The starting design is a 124-residue nanobody directed at the heat shock protein HspQ from Pseudomonadota. Each chain is numbered sequentially as shown, rather than by an antibody scheme.

Target: MLAPAPTASFRLGQIVRHKEHGYRGVVYDVDPAYQGSDAWLERNVGEAAPTRAAPWYYVIVDEEDAETYVPEQHLEADDSGEPVWHPELDELFHELRDGVYVPRQLAN

Starting design: QVQLVESGGGLVQAGGSLRLSCAASRRPLTFANYAWFRQAPGKEREFVAKISRRDGSTTYGDSVKGRFTISRDKGKNTVYLQMDSLKPEDTAVYYCAAGLEGIVGIEEDDYLYWGQGTQVTVSS

A model of the two together, with the target as the first chain:
């Protein structure tokens, strides 16, 4: 049984929440699988989450000048309707529309 | 899908200079904090320099302070290491590294992405 290539659950501009740490953020890019170093993965995520083959998301963090790199399994949709605040938000997106941030570059 | 590519290494006489470059090939790395590390034969990898995304501040290892300068060209998504007054003990493979967290330190585990390294050899 061969499944199709993994499909990302979250899209560009979507507001998400970290299941364990509770912070909110906006997705600004995605990798179809983990792209970082083994050492970073071991130190920062550990072995408990066998997450290499799942999508990993680049997230600008609400109310912080910070960005994170997070596996799909650690995120959930945030449907609160509340906007996000981040210094780079306006450079990446131009408005919040129906709960999703609209990218400034809508086409490739 | 390689994200960091170092260049500029080579053979140089003691007292000379080299400029290393690190090109980041993906947009998310535009927001990264960058560092250079080096590893001499038979030694552990050591911190050389870092430049902060947040305010552009720089930090240097004691053995290179005053001789090396890290800088960044945001428009080209490129980080540089200017190495002046080179000594034979600077001979090493130099690695570019990138971390996305708001603050990164001098530990290897702070850095998410690594280049493959470029060899610098300083002859006496």
């Amino acid at each position: 049984m061969l499944a199709p290539a993994p499909t990302a659950s979250f899209r560009l501009g979507q507001i998400v929440r970290h299941k364990e740490h509770g912070y909110r953020g906006v997705v600004y890019d995605v990798d179809p699988a983990y792209q970082g170093s083994d050492a970073w993965l071991e130190r920062n995520v550990g072995e408990a989450a066998p997450t290499r083959a799942a999508p990993w998301y680049y997230v600008i963090v609400d109310e912080e000048d910070a960005e994170t790199y997070v596996p799909e399994q650690h995120l959930e949709a945030d449907d609160s309707g509340e906007p996000v605040w981040h210094p780079e938000l306006d450079e990446l997106f131009h408005e919040l529309r129906d709960g999703v941030y609209v990218p400034r570059q809508l086409a490739n | 899908q390689v994200q960091l590519v170092e260049s500029g290494g080579g053979l140089v006489q003691a007292g000379g200079s080299l400029r290393l470059s690190c090109a980041a090939s993906r947009r998310p790395l535009t927001f990264a904090n960058y560092a250079w590390f080096r590893q001499a034969p038979g030694k552990e990898r050591e911190f050389v320099a870092k430049i902060s995304r947040r305010d552009g501040s720089t930090t240097y290892g004691d053995s290179v302070k005053g001789r090396f300068t890290i800088s960044r060209d945001k428009g080209k998504n490129t980080v540089y290491l200017q190495m002046d007054s080179l000594k034979p003990e600077d001979t090493a493979v130099y690695y570019c590294a990138a971390g996305l967290e708001g603050i990164v330190g001098i530990e290897e585990d702070d850095y998410l992405y690594w280049g493959q390294g470029t060899q610098v050899t300083v002859s006496s």

All three of the nanobody's binding loops meet the target. CDR1 lies by target Y28, D29 and D31, and CDR2 forms salt bridges with target D65 and E88. CDR3 reaches target Y58, the loop from Y34 to S37, and the helix carrying W40 and R43.

Every structure and every effect on binding described here is a computer prediction, not a measurement. Each candidate carries a few substitutions in the binder and is compared with the parent sequence, the best design up to that point. Substitutions are carried forward only where stated.

Q: Binder D109 in CDR3 forms a salt bridge with target R43, while D110 only grazes target W40 and R43. What do D109L and D110E do?

A: Predicted binding is essentially unchanged. L109 rests against R43 without the charge pairing, E110 skims W40, and binder R54 gains a salt bridge with target E67. The bridge from position 109 seems dispensable here, though the other changes may compensate.

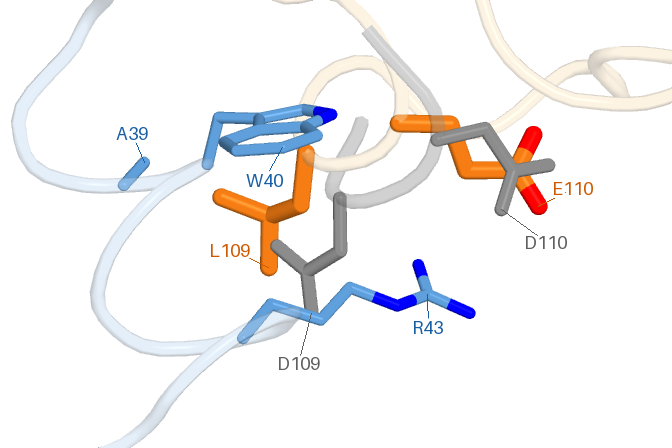
D109L and D110E beside target A39, W40 and R43, with old side chains gray, new ones orange and target residues blue. Each close-up shows one of several predicted models, with close polar atoms joined by dashes; the text counts only contacts that most of the models share.

Q: Binder L112 nestles among target Y34, G36, W40 and Y69 and shares a backbone hydrogen bond with target S37. D109 pairs with target R43, and R27 has no lasting contact. How do R27K, D109E and L112A fare?

A: This candidate is a poorer predicted binder, and it cannot be placed reliably on the target. Alanine would leave much of leucine's aromatic pocket empty, a plausible cause that cannot be separated from the other substitutions.

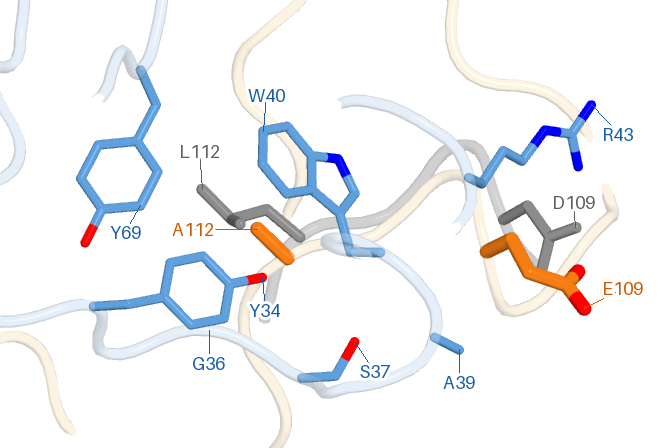
L112A and D109E with target Y34, W40, R43 and Y69.

Q: In CDR3, L100 leans on target Y58, and Y111 brushes target S37 and W40. What follows from L100G and Y111E?

A: Predicted binding is much weaker, with no trustworthy pose. Glycine removes a hydrophobic side chain and may loosen the loop, while glutamate adds negative charge near an already acidic target.

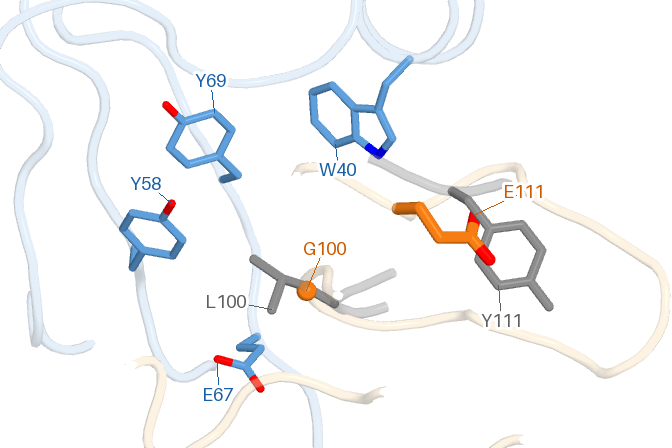
L100G and Y111E with target W40, Y58, E67 and Y69.

Q: Binder Y113 lies along target Q35 and G36 and hydrogen-bonds to target Y58, which L100 also touches. What about L100F with Y113K?

A: The pair is predicted to destabilize the complex, and the binder's placement becomes uncertain. Phenylalanine may fit leucine's space poorly, or lysine may fail to reproduce tyrosine's hydrogen bond.

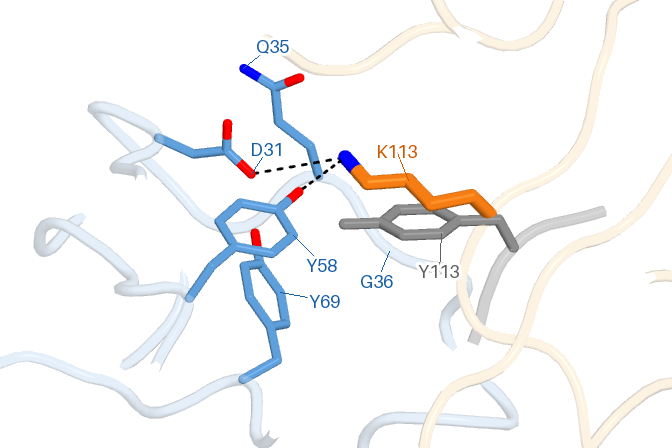
Y113K with target D31, Q35, G36 and Y58.

Q: R27 in CDR1 has no steady partner, and L100 sits against target Y58. How do R27K and L100P change things?

A: Predicted binding is weaker. K27 forms a salt bridge with target D29, but P100 touches target E67 instead of Y58. Binder R26 also loses its bridge to target D31, and R54 its hydrogen bond to the target D65 backbone. These losses seem to outweigh the gains.

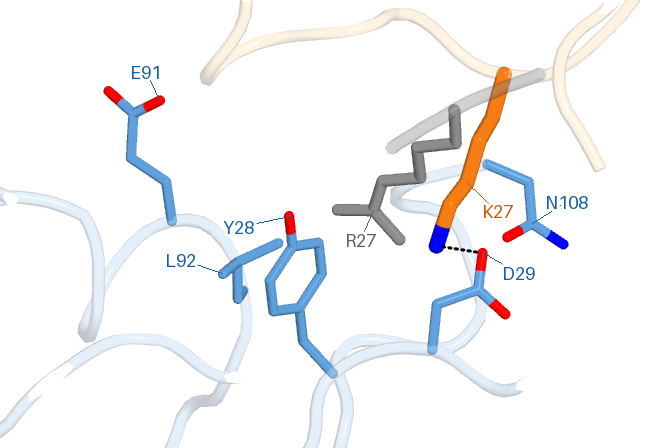
R27K with target Y28, D29 and E91.

Q: In CDR1, R26 forms salt bridges with target D29 and D31, and P28 rests on target Y28, D29 and Y58. What is the effect of R26F and P28M?

A: The result is a poorer predicted binder with no dependable pose. Bulky hydrophobic side chains may suit this acidic patch badly, though either substitution could be responsible.

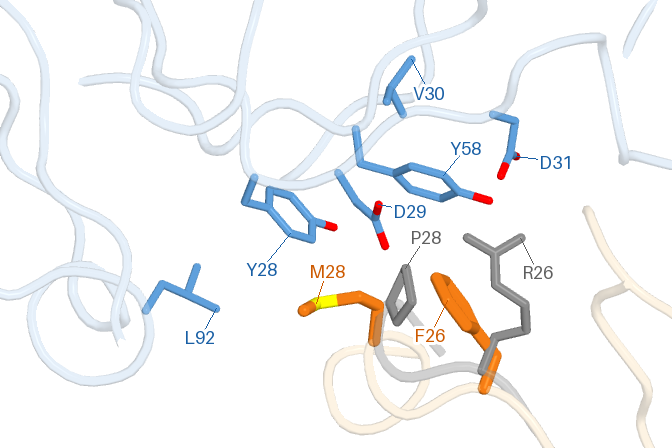
P28M and R26F with target Y28, D29, D31 and Y58.

Q: Binder L112 fills the pocket by target Y34, W40 and Y69, while Y111 only skims target S37 and W40. What happens with Y111S and L112R?

A: They are predicted to destabilize the complex severely, and no reliable arrangement emerges. Forcing a long, charged arginine into a hydrophobic pocket is a likely cost, and losing the ring at 111 may add to it.

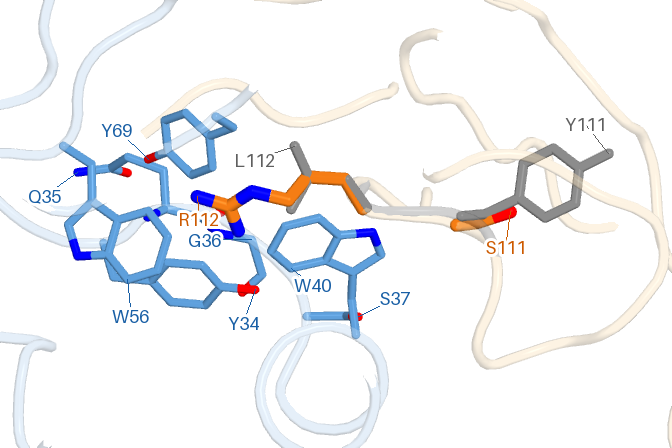
L112R and Y111S, laid onto the parent's pose, with target Y34, S37, W40 and Y69.

Q: Binder R26 pairs with target D29 and D31, and G102 in CDR3 just reaches target D65 and A66. How do R26Q and G102L perform?

A: Predicted binding is weaker, and the pose is in doubt. Neutral glutamine cannot form the salt bridges, and leucine may crowd a spot where glycine takes almost no room.

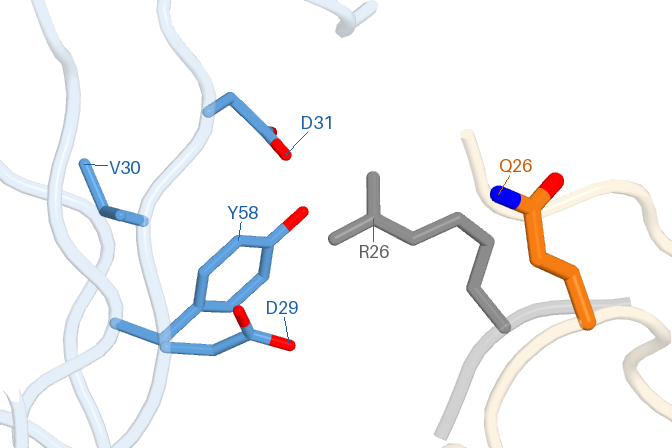
R26Q with target D29, D31 and Y58.

Q: R54 in CDR2 holds target D65 through a salt bridge and a hydrogen bond to its backbone. Binder D110 lightly touches target W40 and R43. What do R54L and D110N bring?

A: This is a far poorer predicted binder, without a settled pose. Both substitutions remove a charge, and the loss at 54 is the likelier cause because leucine can replace neither bond to D65.

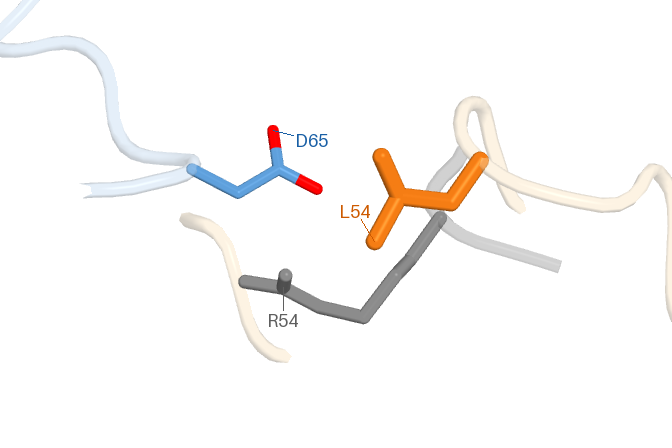
R54L with target D65.

Q: Binder L112 sits by target W40 and Y69, and Y113 contacts target Q35, G36 and Y58. What if they become glutamates, L112E and Y113E?

A: Predicted binding is far weaker, and the binder finds no convincing position. Burying a carboxylate among aromatic rings is costly, and a second one near target D31 would probably be repelled.

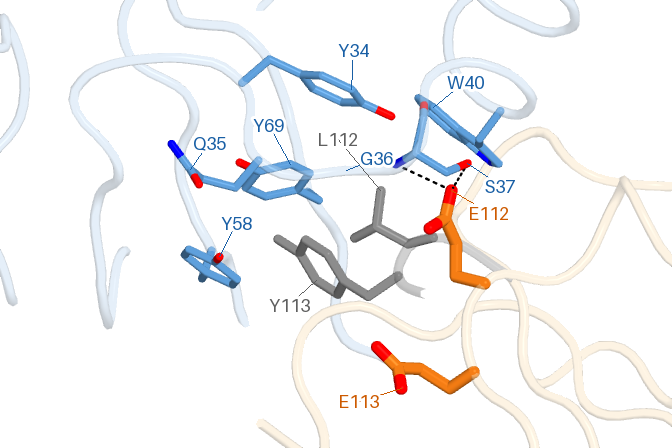
L112E and Y113E with target Y34, Q35, W40, Y58 and Y69.

Q: Binder P28 touches target Y28, D29 and Y58, whereas I103 in CDR3 has no consistent contact. Where do P28T and I103E lead?

A: They are predicted to stabilize the complex, and both enter the parent sequence. T28 still touches Y28 and D29 but leaves Y58, and E103 stays free of the target. The contacts do not explain the gain; a more flexible CDR1 or a more polar exposed surface might.

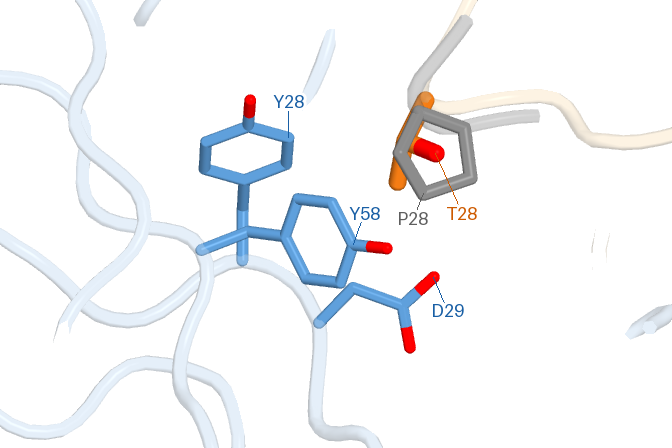
P28T with target Y28, D29 and Y58.

Q: In this parent, binder D110 forms a salt bridge with target R43, and the backbone of Y111 hydrogen-bonds to target S37. What comes of D110E and Y111F?

A: Predicted binding is stronger, so both are kept. E110 retains the bridge and also lies against R43, and F111 preserves the backbone bond, although binder R54 sits less snugly on target D65. Glutamate's extra reach may help, but D110E gave no net gain earlier with D109L, so context or Y111F may matter.

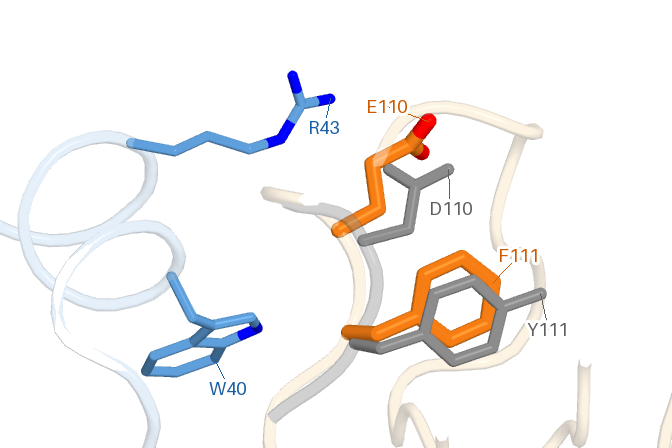
D110E and Y111F with target W40 and R43.

Q: Binder R26 now engages target D29, D31 and Y58, and R27 pairs with target E91. Y113 contacts target Q35, G36 and Y58. What do R26K, R27P and Y113R do together?

A: They make a better predicted binder, and all three join the parent sequence. The pose shifts, leaving K26 and P27 without steady contacts. R113 takes over the salt bridge to D31 and hydrogen-bonds to Y58 and the Q35 backbone.

Elsewhere, binder L29 settles against target E91 and L92, and binder Q1 against target Q35, while binder T28 and F31 leave target Y28. Arginine's broad, charged tip may link partners that lysine at 113 could not, but no candidate tests it alone.

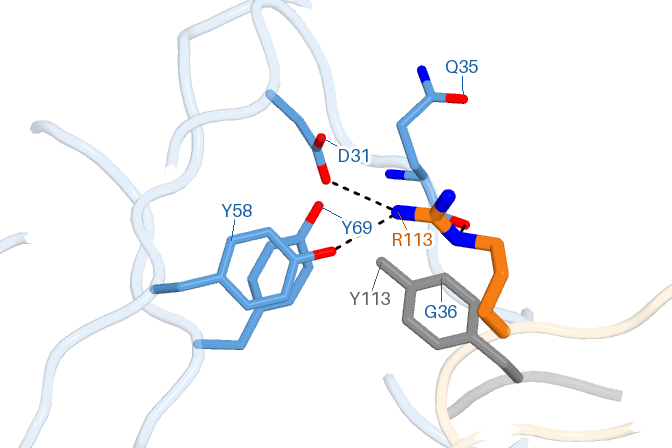
Y113R with target D31, Q35, G36 and Y58.

Q: Binder K26 has no stable contact, and L100 now lies against target Y58, E67, T68 and Y69. How do K26R and L100F compare?

A: They are predicted to destabilize the complex. R26 regains its bridges to target D29 and D31, but F100 loses Y58, and binder T30 loses a backbone hydrogen bond to target Y28. Both candidates with L100F fall short, suggesting that the ring fits poorly, though neither isolates it.

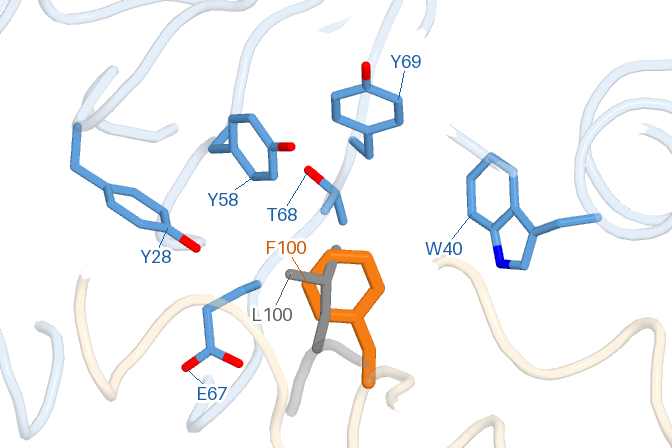
L100F with target Y58, E67, T68 and Y69.

Q: Next to L100 and its site by target Y58, binder E101 makes a backbone hydrogen bond to target E67 and sits close to the like-charged target D65. What about L100I and E101Q?

A: Predicted binding is weaker. I100 keeps leucine's partners, while Q101 trades its former contacts for a hydrogen bond to target N44. Binder L29 moves from target E91 and L92 to Y58, and T30 loses a hydrogen bond to target D29. The rearrangement may cost more than relieving the repulsion saves.

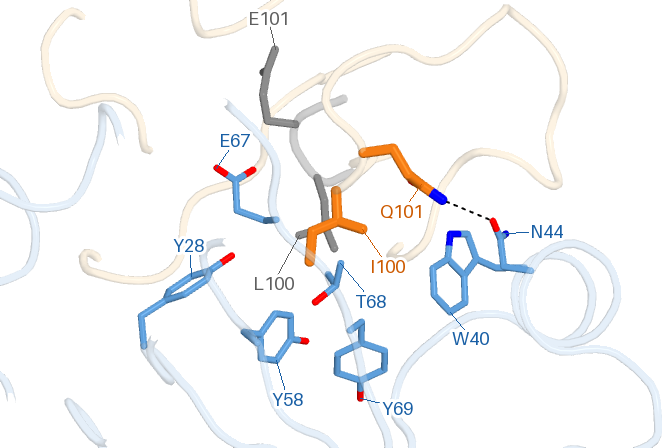
L100I and E101Q with target N44, Y58, E67 and Y69.

Q: Binder P27 has no regular partner, E101 lies by target D65 and E67, and E110 rests on and pairs with target R43. What results from P27K, E101L and E110D?

A: The candidate is a much poorer predicted binder. The pose shifts, and binder F31 replaces L29 at target E91 and L92. K27 grazes target L106, L101 keeps the backbone bond to E67, and D110 retains the salt bridge with less side-chain contact. Removing proline may unsettle CDR1, but the blame cannot be assigned.

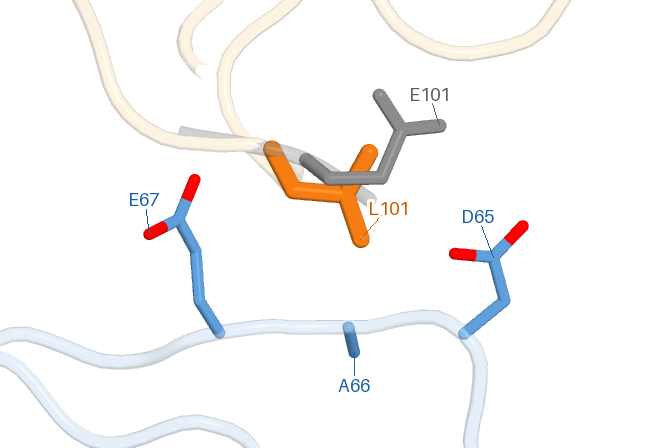
E101L with target D65, A66 and E67.

Q: F31 in CDR1 rests against target Y58, and R53 in CDR2 forms a salt bridge with target E88. How do F31K and R53G turn out?

A: They are predicted to destabilize the complex. K31 pairs with target D65, G53 makes no lasting contact, and binder T30 loses its hydrogen bonds to target Y28 and D29. The new charge pairing apparently cannot offset the lost aromatic contact and bonds.

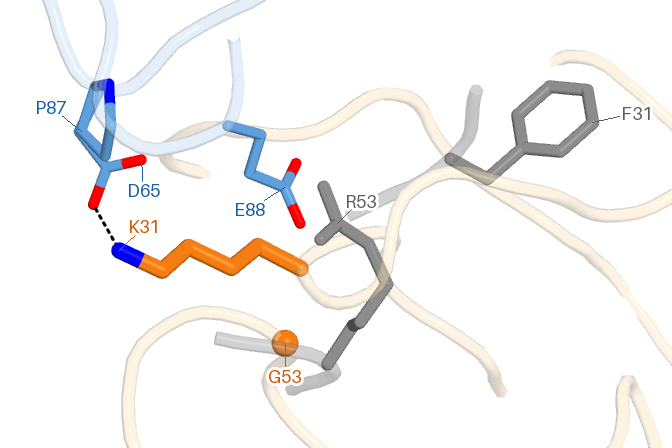
F31K and R53G with target D65, P87 and E88, the old binder laid onto the new pose.

Q: Binder R54 now bridges to target D65, E67 and E88, while D109 touches target A39 and pairs with target R43. What is the effect of R54L and D109Y?

A: Predicted binding is much weaker. L54 scarcely reaches D65, while Y109 stays against A39 and R43, with a hydrogen bond replacing the salt bridge. Both R54L candidates fare badly, whereas a neutral residue at 109 was tolerated earlier, so the lost arginine is the likelier cause.

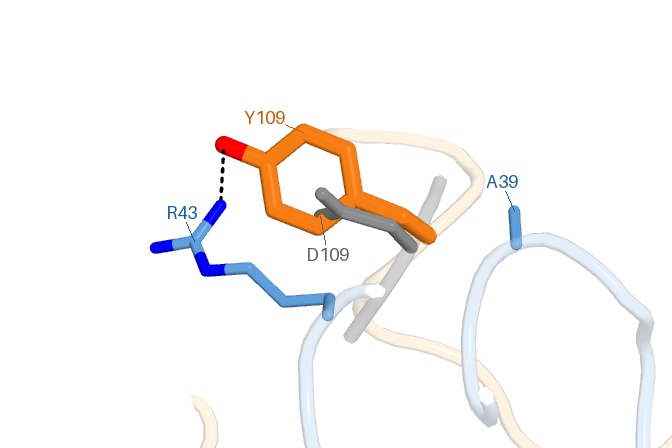
D109Y with target A39 and R43.

Q: Which design is best overall?

A: It is the one carrying R26K, R27P, P28T, I103E, D110E, Y111F and Y113R. Its predicted binding is much stronger than the starting design's, although the modelled interface is only moderately certain.

Final design: QVQLVESGGGLVQAGGSLRLSCAASKPTLTFANYAWFRQAPGKEREFVAKISRRDGSTTYGDSVKGRFTISRDKGKNTVYLQMDSLKPEDTAVYYCAAGLEGEVGIEEDEFLRWGQGTQVTVSS

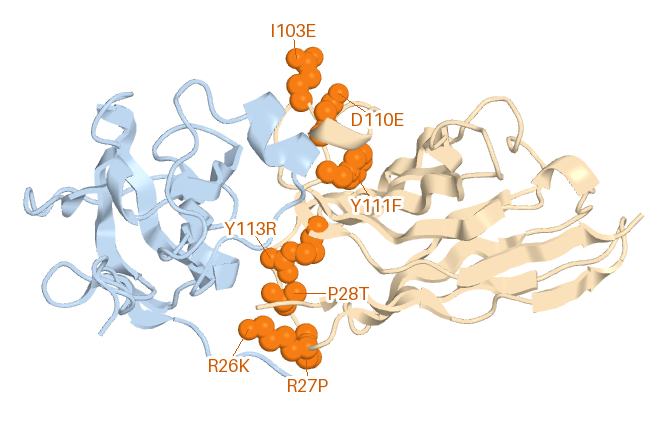
The final complex, with the target pale blue, the binder pale orange and side chains that differ from the start as orange spheres.

Q: What does this target want from a binder?

A: The predictions favor a hydrophobic center bordered by complementary charges. At the center, leucines at binder 100 and 112 and phenylalanine at 31 cover the surface formed by target W40, Y58 and Y69. Binder L29 contacts target L92, and T30 hydrogen-bonds to target Y28 and D29.

Around this, the predictions favor arginines at binder 53 and 54, facing target E88, D65 and E67, and at 113, linking target D31, Q35 and Y58. Acidic residues at 109 and 110 suit target R43, with 109 apparently the more tolerant.

They disfavor shrinking or charging position 112, replacing L100 or E101, putting leucine at 54, and placing an acid at 113. A new salt bridge is no guarantee of better predicted binding when existing contacts are lost. Since substitutions always came in groups, each of these preferences remains an inference.